# Lecture Notes: Designing an Antibody Interface Against a CdiI Immunity Protein Domain

The target is a CdiI immunity protein domain-containing protein from Alphaproteobacteria.

Target sequence: MRASPEFLKFGRWFMQDISGGAPTLDEMYDFVLNLFRGEERVRLRQFIDRALREASDETLKGLWKETDADIYFPTAQDLRAFLTGARDRL

Starting antibody, heavy and light chains each numbered sequentially from their first residue: VH: EVQLVESGGGLVQPGGSLRLSCVASGLSIDGKTFSWVRQAPGKGLEWVSAISTIGDKTYYSDSVKGRFTISRDSSMNTLYLQMDSLRVEDTAVYFCARIVFSLDFFGIRFKPFFDYWGQGTLVTVSS VL: QSVVTQPPSVSAAPGQKVTISCSGGSFGDDDFYVSWYQQLPGTAPKLLIYDSSQRYSGIPDRFSGSKSGTSATLDITGLQTGDEADYYCGTSDKSTSADVFGGGTKLTVL

Predicted structure:
Amino acid sequence: MRASPEFLKFGRWFMQDISGGAPTLDEMYDFVLNLFRGEERVRLRQFIDRALREASDETLKGLWKETDADIYFPTAQDLRAFLTGARDRL
Amino acid sequence: EVQLVESGGGLVQPGGSLRLSCVASGLSIDGKTFSWVRQAPGKGLEWVSAISTIGDKTYYSDSVKGRFTISRDSSMNTLYLQMDSLRVEDTAVYFCARIVFSLDFFGIRFKPFFDYWGQGTLVTVSS
Amino acid sequence: QSVVTQPPSVSAAPGQKVTISCSGGSFGDDDFYVSWYQQLPGTAPKLLIYDSSQRYSGIPDRFSGSKSGTSATLDITGLQTGDEADYYCGTSDKSTSADVFGGGTKLTVL
């Protein structure tokens, strides 16, 4: 399974600052997910939903690594919970 | 492929100045956080400075505060370390490194570490 | 002196196991998390482990990390001559946003 263009864009836009003055997780979701409209939003939701159903933990970590995001997850469970939160808001 | 390439090192006398550059390729520096980390000959790693995602906040170790200035230029995809009032103890290889974060989702906690490192540039401060 | 302490050196024979410790005695138990870096002679540091126990992409499973309270360890099994390097633990002081490294541990494979 390869990351879709929408998934790459999704991961790219998550930003965290070193100061610890980050927005809440809900605010991060709102900021990033509002960049996706129409068919792009549908394709993102469909990809995340398929990845959560079909990808192994190792495959899912690989998909997230493909985004080159500056956010890492200590466990696959954290990553799955994070992606579930995004999907449910789409 | 992501690369970070440092340059600008050299020999300088105590009290002198140098500006180091770190050019990124395969990665935009916009929206990313970075550090300078140094290593004196035969010694360990020492964190020097960090710069926030848009450059609005800068951080310095006590050993360099007031003498060094970290900055970024998005148009050149480059980080800088301006080093003034150099001392012999500033002699080191200087690395730039990208700061990234582990998100403890259930604890809502971000834990920083370094994933990409440059090869380093040598600064020698000697009379 | 570093607020994070490592032994200056460790050694073992090829094929054996070695453990490198990292102590953050001044941190609270819940505030102490480490990353581990390998530095081969003449090269830049390379990330091995983040968040105390998570292997970075491409790192073989013979490298593993763990944490208990303010003590963390890097375990290397099946030692190879190519593992001979300096190893650093790093952590962050949340109050200052400063990163801190241990003094490093030189691994010799005999």
């Amino acid at each position: 399974m390869r990351a879709s263009p929408e998934f790459l864009k999704f991961g790219r836009w998550f930003m965290q600052d070193i100061s610890g003055g980050a927005p809440t997780l809900d605010e991060m979701y709102d900021f990033v997910l509002n960049l996706f409209r129409g068919e792009e939003r549908v394709r993102l939701r469909q990809f995340i939903d398929r990845a959560l159903r079909e990808a192994s933990d190792e495959t899912l970590k690989g998909l997230w690594k493909e985004t080159d995001a500056d956010i890492y997850f200590p466990t696959a469970q954290d990553l799955r919970a994070f992606l579930t939160g995004a999907r449910d808001r789409l | 492929e992501v690369q970070l390439v440092e340059s600008g090192g050299g020999l300088v006398q105590p009290g002198g100045s140098l500006r180091l550059s770190c050019v990124a390729s395969g990665l935009s520096i916009d929206g990313k956080t970075f550090s300078w980390v140094r290593q004196a000959p035969g010694k360990g790693l020492e964190w020097v400075s960090a710069i926030s995602t848009i450059g609005d906040k800068t951080y310095y170790s006590d050993s360099v505060k007031g003498r060094f200035t970290i900055s970024r230029d998005s148009s050149m995809n480059t980080l800088y370390l301006q080093m003034d009032s150099l001392r012999v103890e500033d002699t080191a290889v200087y690395f730039c490194a990208r700061i990234v974060f582990s998100l403890d989702f259930f604890g809502i906690r971000f834990k920083p570490f370094f994933d990409y490192w440059g090869q380093g540039t040598l600064v020698t401060v000697s009379s | 002196q570093s607020v994070v302490t490592q032994p200056p050196s460790v050694s073992a024979a090829p094929g054996q196991k070695v453990t490198i410790s990292c102590s953050g005695g001044s941190f609270g138990d819940d505030d102490f998390y480490v990353s581990w870096y390998q530095q081969l002679p003449g090269t830049a540091p390379k990330l091995l482990i983040y968040d105390s126990s998570q292997r970075y992409s491409g790192i073989p499973d013979r490298f593993s990390g763990s944490k208990s309270g303010t003590s963390a360890t890097l375990d290397i099994t099946g030692l190879q001559t190519g593992d001979e390097a300096d190893y650093y633990c790093g952590t962050s002081d949340k109050s200052t946003s400063a990163d801190v490294f241990g003094g490093g541990t030189k691994l010799t494979v005999l």

Nothing here was measured: the structures are computed, and so is every effect on binding.

## Step 1: heavy-chain T53Q + heavy-chain F105Y + light-chain Q54Y

Were the binder to take on heavy-chain T53Q + heavy-chain F105Y + light-chain Q54Y, the predicted result would be no real change in binding. The starting design stays the reference.

In CDR-H2, heavy-chain T53 hydrogen-bonds to the target's D17; Q53 instead touches M15 and bonds to the backbone of Q16. In CDR-H3, Y105 keeps F105's contacts with the target's L25, D78, A81 and F82. In CDR-L2, Y54 still touches P74 but loses Q54's hydrogen bond to its backbone. These exchanges plausibly balance out, since one polar contact goes as another forms.

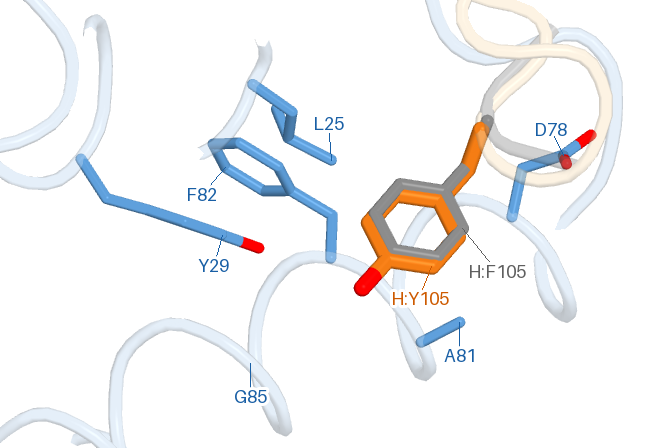
Close-up of heavy-chain F105Y, with the old side chain gray, the new one orange, and the target's residues, including L25, D78, A81 and F82, blue. Throughout, dashed lines are the polar contacts of just the one model drawn; a bond that most other predictions lack is treated as absent in the text.

## Step 2: heavy-chain F101M + heavy-chain D104Y + heavy-chain F110M

Tried heavy-chain F101M + heavy-chain D104Y + heavy-chain F110M; binding to the target drops, per model. The reference is unchanged.

All three mutations sit in CDR-H3. In the reference, F101 rests against the target's Q16 and I18, F110 covers Q16, M28 and I71, and D104 lies near D78, a charge of the same sign. The new side chains are not placed reliably in the model, so their contacts cannot explain the drop. What is certain is that two aromatic rings are gone, and that removing the D104 charge does not rescue the prediction.

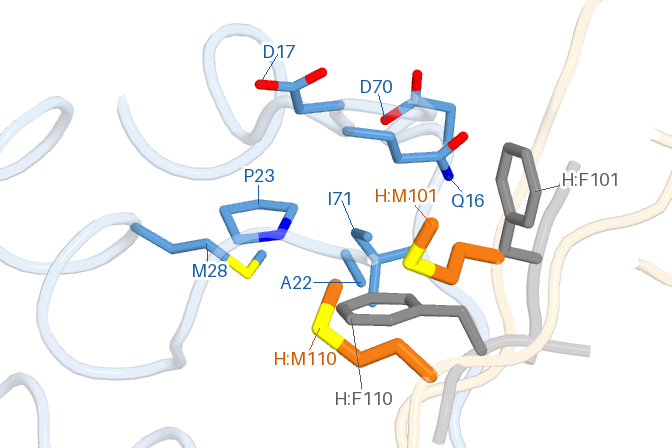
Close-up of heavy-chain F101M and F110M, with the target's Q16, M28, D70 and I71 among the residues drawn.

## Step 3: heavy-chain K32R + heavy-chain L103F

So here's the deal with the heavy-chain K32R + heavy-chain L103F variant: it is predicted to bind the target far better. It becomes the new reference.

In CDR-H1, K32 makes only marginal contact with the target. R32 forms a salt bridge with D68, bonds to that residue's backbone and lies against R12, despite the like charge there. In CDR-H3, L103 already meets I71 and F73; F103 keeps both and adds L25. A new ion pair and a larger hydrophobic surface both plausibly help, but the two mutations arrive together, so neither can claim the gain.

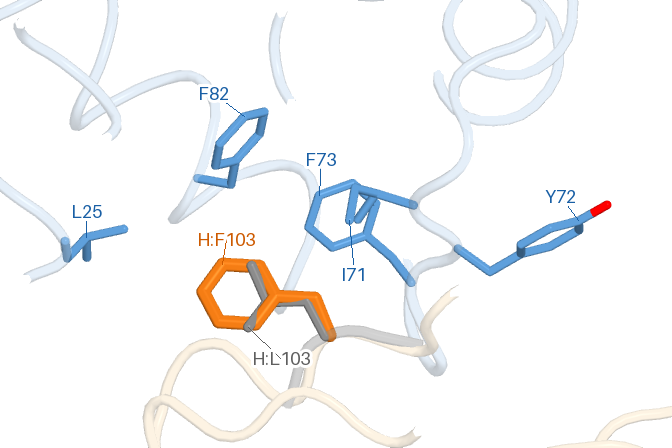
Close-up of heavy-chain L103F, with the target's L25, I71, Y72, F73 and F82 drawn.

## Step 4: heavy-chain I99L + heavy-chain F105Y + heavy-chain F110I

Were the binder to take on heavy-chain I99L + heavy-chain F105Y + heavy-chain F110I, the result would be a predicted loss of binding. The step 3 design remains the reference.

All three positions are in CDR-H3. L99 still touches the target's I18, and Y105 keeps every contact F105 had. The clearer change is at 110: I110 holds on to Q16 and M28 but trades I71 for P23. Away from the mutations, heavy-chain T53 loses its contacts with D17. Isoleucine's smaller, non-aromatic side chain may fill the site less well, though the mutations are not separated.

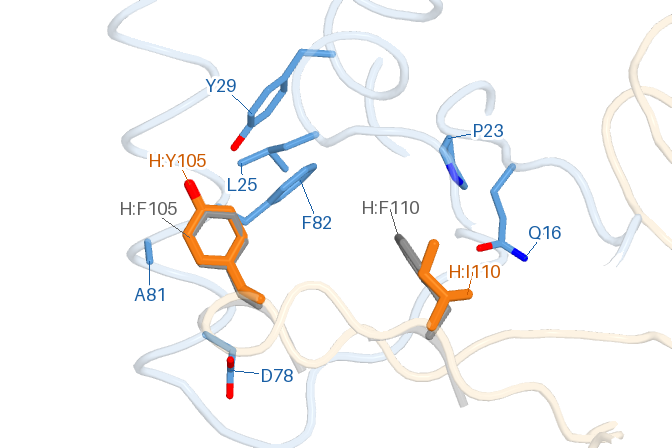
Close-up of heavy-chain F105Y and F110I, with the target's Q16, P23, L25, D78, A81 and F82 among the residues drawn.

## Step 5: heavy-chain T33A + heavy-chain F101Y + heavy-chain F103L

Tried heavy-chain T33A + heavy-chain F101Y + heavy-chain F103L; binding to the target falls far below the reference, per model. Nothing is carried forward.

In CDR-H1, T33 touches the target's I18, while the smaller A33 makes no lasting contact. In CDR-H3, Y101 keeps Q16 and I71 but loses I18, and L103 gives up L25 while keeping I71 and F73. The likely common thread is lost hydrophobic contact, spread over three positions. The share owed to each is unknown.

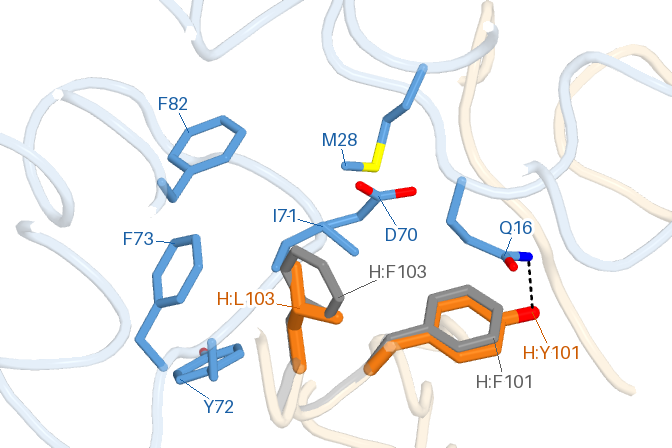
Close-up of heavy-chain F101Y and F103L, with the target's Q16, I71, Y72 and F73 among the residues drawn.

## Step 6: heavy-chain I51H + heavy-chain S102L

So here's the deal with the heavy-chain I51H + heavy-chain S102L variant: it is predicted to bind the target worse. The reference stands.

In CDR-H2, I51 only grazes the target's I18, and H51 loses even that. In CDR-H3, S102 lies at the edge of Y72 and P74, whereas L102 makes firm contact with both and with F73. Nearby, heavy-chain K57 gains a salt bridge with D17 as T53 lets go of it. The added contacts don't explain the loss; a polar histidine replacing a hydrophobic side chain is one possible cause.

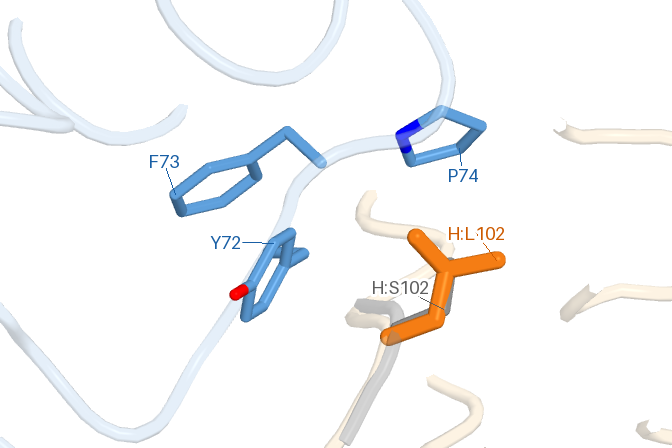
Close-up of heavy-chain S102L, with the target's Y72, F73 and P74 drawn.

## Step 7: heavy-chain F106K + light-chain D51Y

Were the binder to take on heavy-chain F106K + light-chain D51Y, the result would be a large predicted loss of binding. The reference does not move.

In CDR-H3, F106 lies against the target's helical Q77, D78 and A81; K106 keeps none of these contacts. In CDR-L2, Y51 gains a firmer hold on P74 than D51 had. Heavy-chain F101 and F103 also lose I71. Losing a large aromatic side chain at 106 probably costs more than the P74 contact returns.

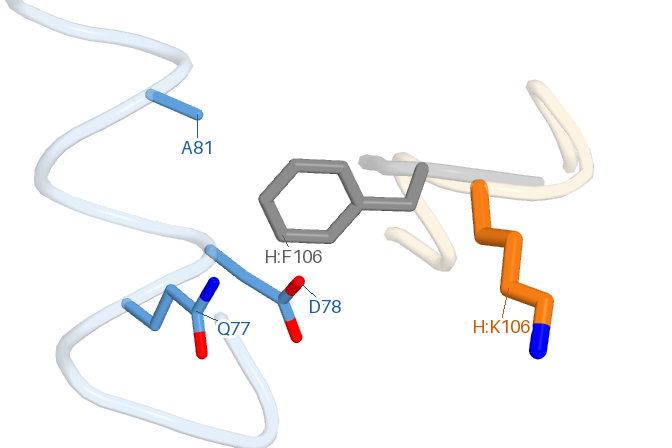
Close-up of heavy-chain F106K, with the target's Q77, D78 and A81 drawn.

## Step 8: heavy-chain Y59V + heavy-chain F105N

Tried heavy-chain Y59V + heavy-chain F105N; binding to the target drops sharply, per model. The reference is kept.

In CDR-H2, Y59 touches the target's I18, and the smaller V59 hardly reaches it. In CDR-H3, F105 meets L25, A81 and F82 and makes a backbone hydrogen bond to D78; N105 keeps only a faint contact with D78. A small polar side chain is likely a poor substitute for phenylalanine beside these hydrophobic residues, although Y59V may share the blame.

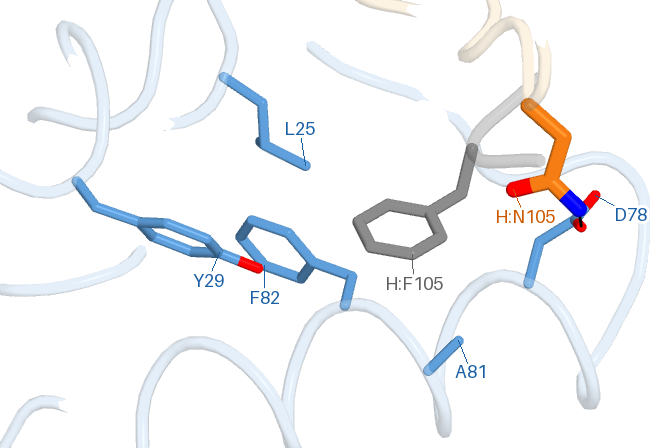
Close-up of heavy-chain F105N, with the target's L25, Y29, D78, A81 and F82 drawn.

## Step 9: heavy-chain F105W + heavy-chain D115E + heavy-chain Y116I

So here's the deal with the heavy-chain F105W + heavy-chain D115E + heavy-chain Y116I variant: it is predicted to bind the target far worse. The reference holds.

All three are in CDR-H3. W105 keeps F105's contacts and adds the target's Y29. E115 retains the hydrogen bond to Y72, while I116 loses Y116's slight contact with D68. Heavy-chain T53 also loses D17. The contacts at the mutated positions don't account for so large a drop; tryptophan's extra bulk may be hard to accommodate, but that is only a guess.

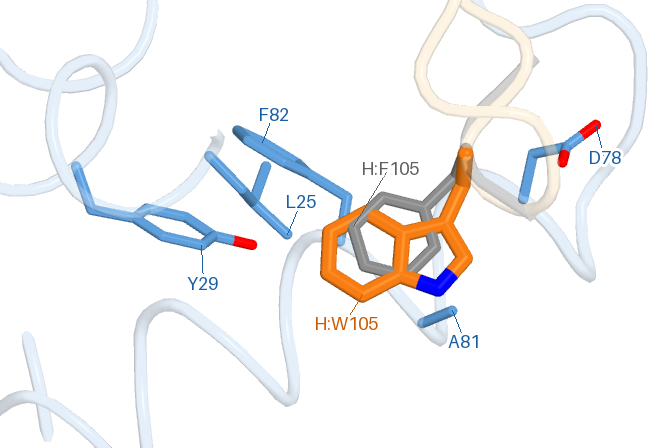
Close-up of heavy-chain F105W, with the target's L25, Y29, D78, A81 and F82 drawn.

## Step 10: heavy-chain T53S + heavy-chain R98Y

Were the binder to take on heavy-chain T53S + heavy-chain R98Y, the result would be essentially no change in predicted binding. The step 3 design is still the reference.

In CDR-H2, S53 keeps M15 but exchanges T53's hydrogen bond to the target's D17 for one to the backbone of Q16. K57 then forms a salt bridge with D17. In CDR-H3, Y98 settles against D70, which R98 only skims. Position 53 plausibly tolerates this swap because serine, like threonine, is small and polar.

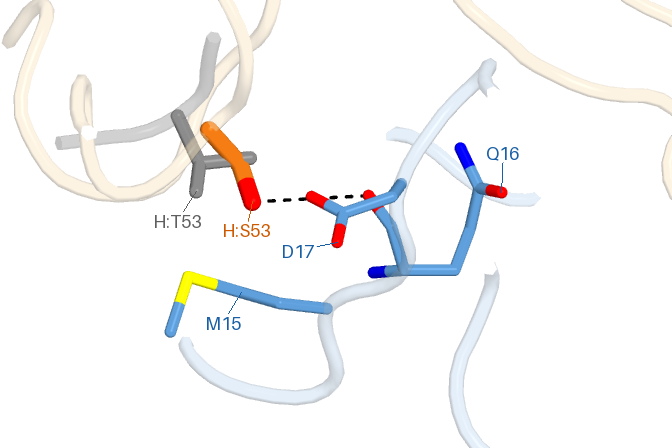
Close-up of heavy-chain T53S, with the target's M15, Q16 and D17 drawn.

## Step 11: heavy-chain A50P + light-chain D51L

Tried heavy-chain A50P + light-chain D51L; binding to the target drops by a large margin, per model. The reference is untouched.

Neither residue does much in the reference: heavy-chain A50, in CDR-H2, is at the fringe of the target's I18, and light-chain D51, in CDR-L2, is at the fringe of P74. The model gives no dependable placement for either replacement, so the contacts leave the loss unexplained. Proline does restrict the backbone, which could disturb CDR-H2.

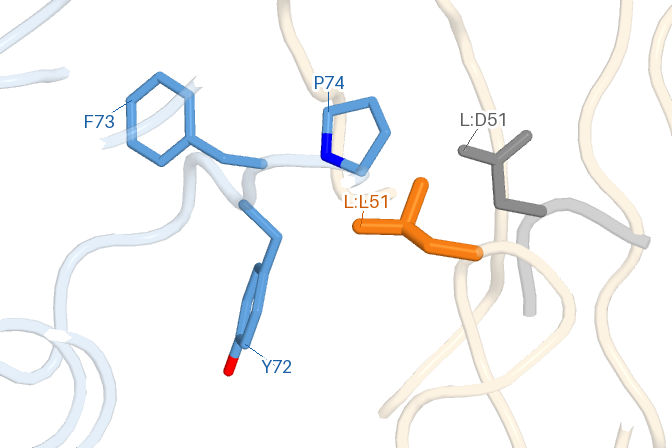
Close-up of light-chain D51L, with the target's Y72, F73 and P74 drawn.

## Step 12: heavy-chain R32K + heavy-chain F106Y

So here's the deal with the heavy-chain R32K + heavy-chain F106Y variant: it is predicted to bind the target worse. The reference keeps R32 and F106.

In CDR-H1, R32 contacts the target's R12 and forms a salt bridge with D68; K32 loses both and rests against D70 instead. In CDR-H3, Y106 keeps F106's contacts with Q77, D78 and A81. The lost ion pair is the likelier cause, though the added polarity at 106 can't be ruled out.

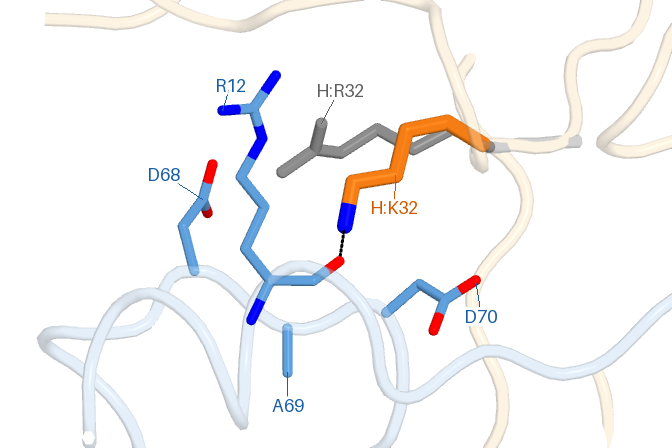
Close-up of heavy-chain R32K, with the target's R12, D68, A69 and D70 drawn.

## Step 13: heavy-chain S28Y + heavy-chain F101L

Were the binder to take on heavy-chain S28Y + heavy-chain F101L, the result would be a large predicted loss of binding. The reference stays put.

In CDR-H1, Y28 gains a real contact with the target's R12. In CDR-H3, L101 keeps Q16 and the backbone pairing with D70 and Y72 but loses I18 and I71. Neighboring F110 also lets go of Q16 and I71. The missing aromatic ring at 101 may matter here, though S28Y is not tested apart from it.

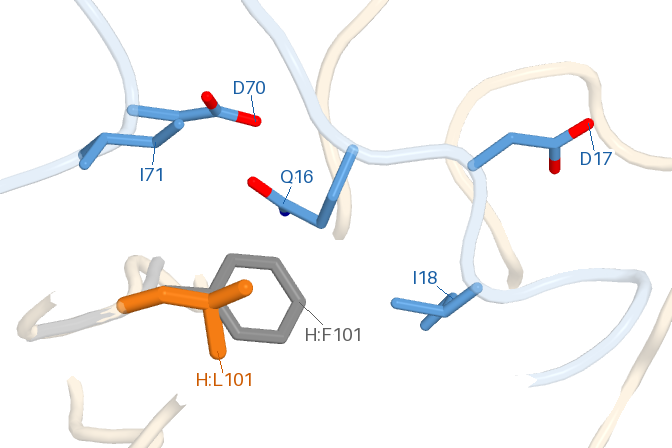
Close-up of heavy-chain F101L, with the target's Q16, I18, D70 and I71 among the residues drawn.

## Step 14: heavy-chain T53Q + heavy-chain G55R + heavy-chain F101Y

Tried heavy-chain T53Q + heavy-chain G55R + heavy-chain F101Y; binding to the target rises, per model. All three join K32R + L103F in the new reference.

In CDR-H2, Q53 gives up D17 but hydrogen-bonds to the target's Q16 and D70, while R55, like G55, has no lasting target contact. In CDR-H3, Y101 keeps Q16 and the backbone pairing but loses I18 and I71. R32 now also forms a salt bridge with D70. The added polar contacts plausibly contribute, but T53Q brought no gain in step 1, so the credit belongs to the set.

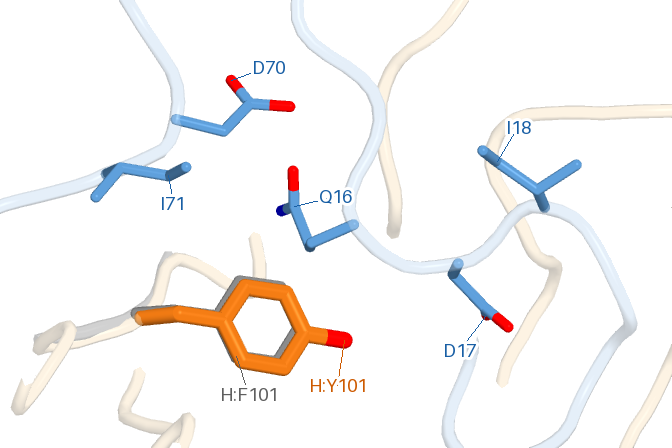
Close-up of heavy-chain F101Y, with the target's Q16, I18, D70 and I71 among the residues drawn.

## Step 15: heavy-chain R32K + heavy-chain F106M + light-chain D51F

So here's the deal with the heavy-chain R32K + heavy-chain F106M + light-chain D51F variant: it is predicted to bind the target far worse. The step 14 design remains the reference.

In CDR-H1, K32 keeps the salt bridges with the target's D68 and D70 but loses R12. In CDR-H3, M106 holds none of F106's contacts with Q77, D78 and A81. In CDR-L2, F51 gains P74. With the ion pairs intact, the missing aromatic contact at 106 is the more likely cause.

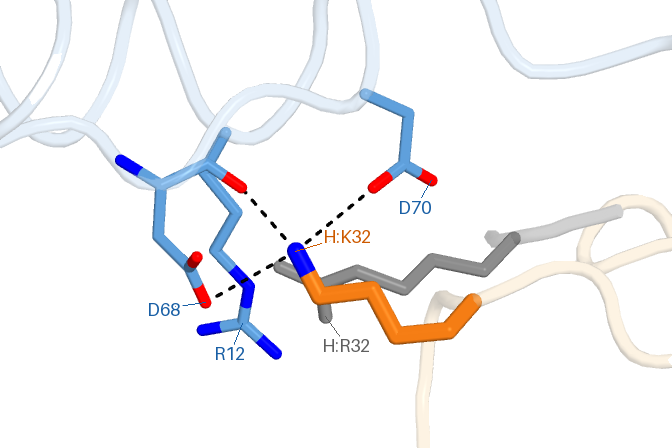
Close-up of heavy-chain R32K, with the target's R12, D68 and D70 drawn.

## The final design

The best design is the one from step 14, carrying heavy-chain K32R + L103F + T53Q + G55R + F101Y. It is predicted to bind far better than the starting antibody.

Final antibody, heavy and light chains: VH: EVQLVESGGGLVQPGGSLRLSCVASGLSIDGRTFSWVRQAPGKGLEWVSAISQIRDKTYYSDSVKGRFTISRDSSMNTLYLQMDSLRVEDTAVYFCARIVYSFDFFGIRFKPFFDYWGQGTLVTVSS VL: QSVVTQPPSVSAAPGQKVTISCSGGSFGDDDFYVSWYQQLPGTAPKLLIYDSSQRYSGIPDRFSGSKSGTSATLDITGLQTGDEADYYCGTSDKSTSADVFGGGTKLTVL

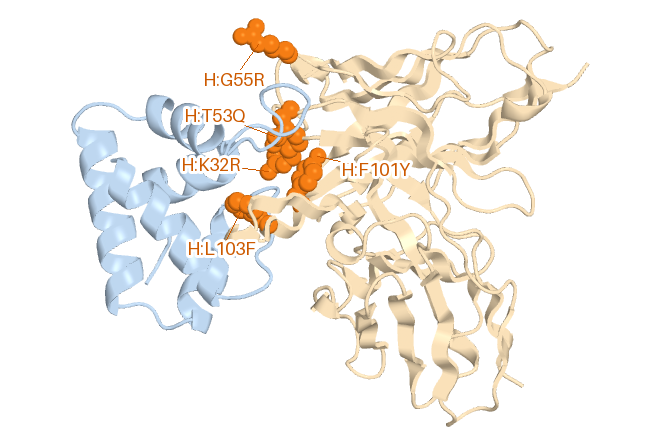
The whole final complex, with the target pale blue, the binder pale orange, and the side chains that differ from the start shown as orange spheres.

## What this target wants from a binder

The predictions favor a heavy-chain interface built on aromatic side chains in CDR-H3. Position 106 needs a large aromatic: lysine and methionine both lose the target's Q77, D78 and A81. Position 105 favors phenylalanine. Tyrosine keeps its contacts with mixed results, asparagine loses most of them, and tryptophan shows no benefit. Phenylalanine is also the best supported choice at 103 and 110. At 101, keep an aromatic: tyrosine appears in both a losing set and the best design, while methionine and leucine appear only in losing ones.

In CDR-H1, position 32 favors arginine, facing the target's acidic D68 and D70. Lysine does worse both times it returns, though never alone. Position 53 in CDR-H2 accepts small or medium polar side chains.

Avoid trading away the aromatic contacts in CDR-H3, and don't count on new contacts alone. Hydrophobic replacements at light-chain D51 can reach P74, yet every set containing one is predicted to lose badly. Because most mutations were tried in groups, treat these as leanings rather than rules.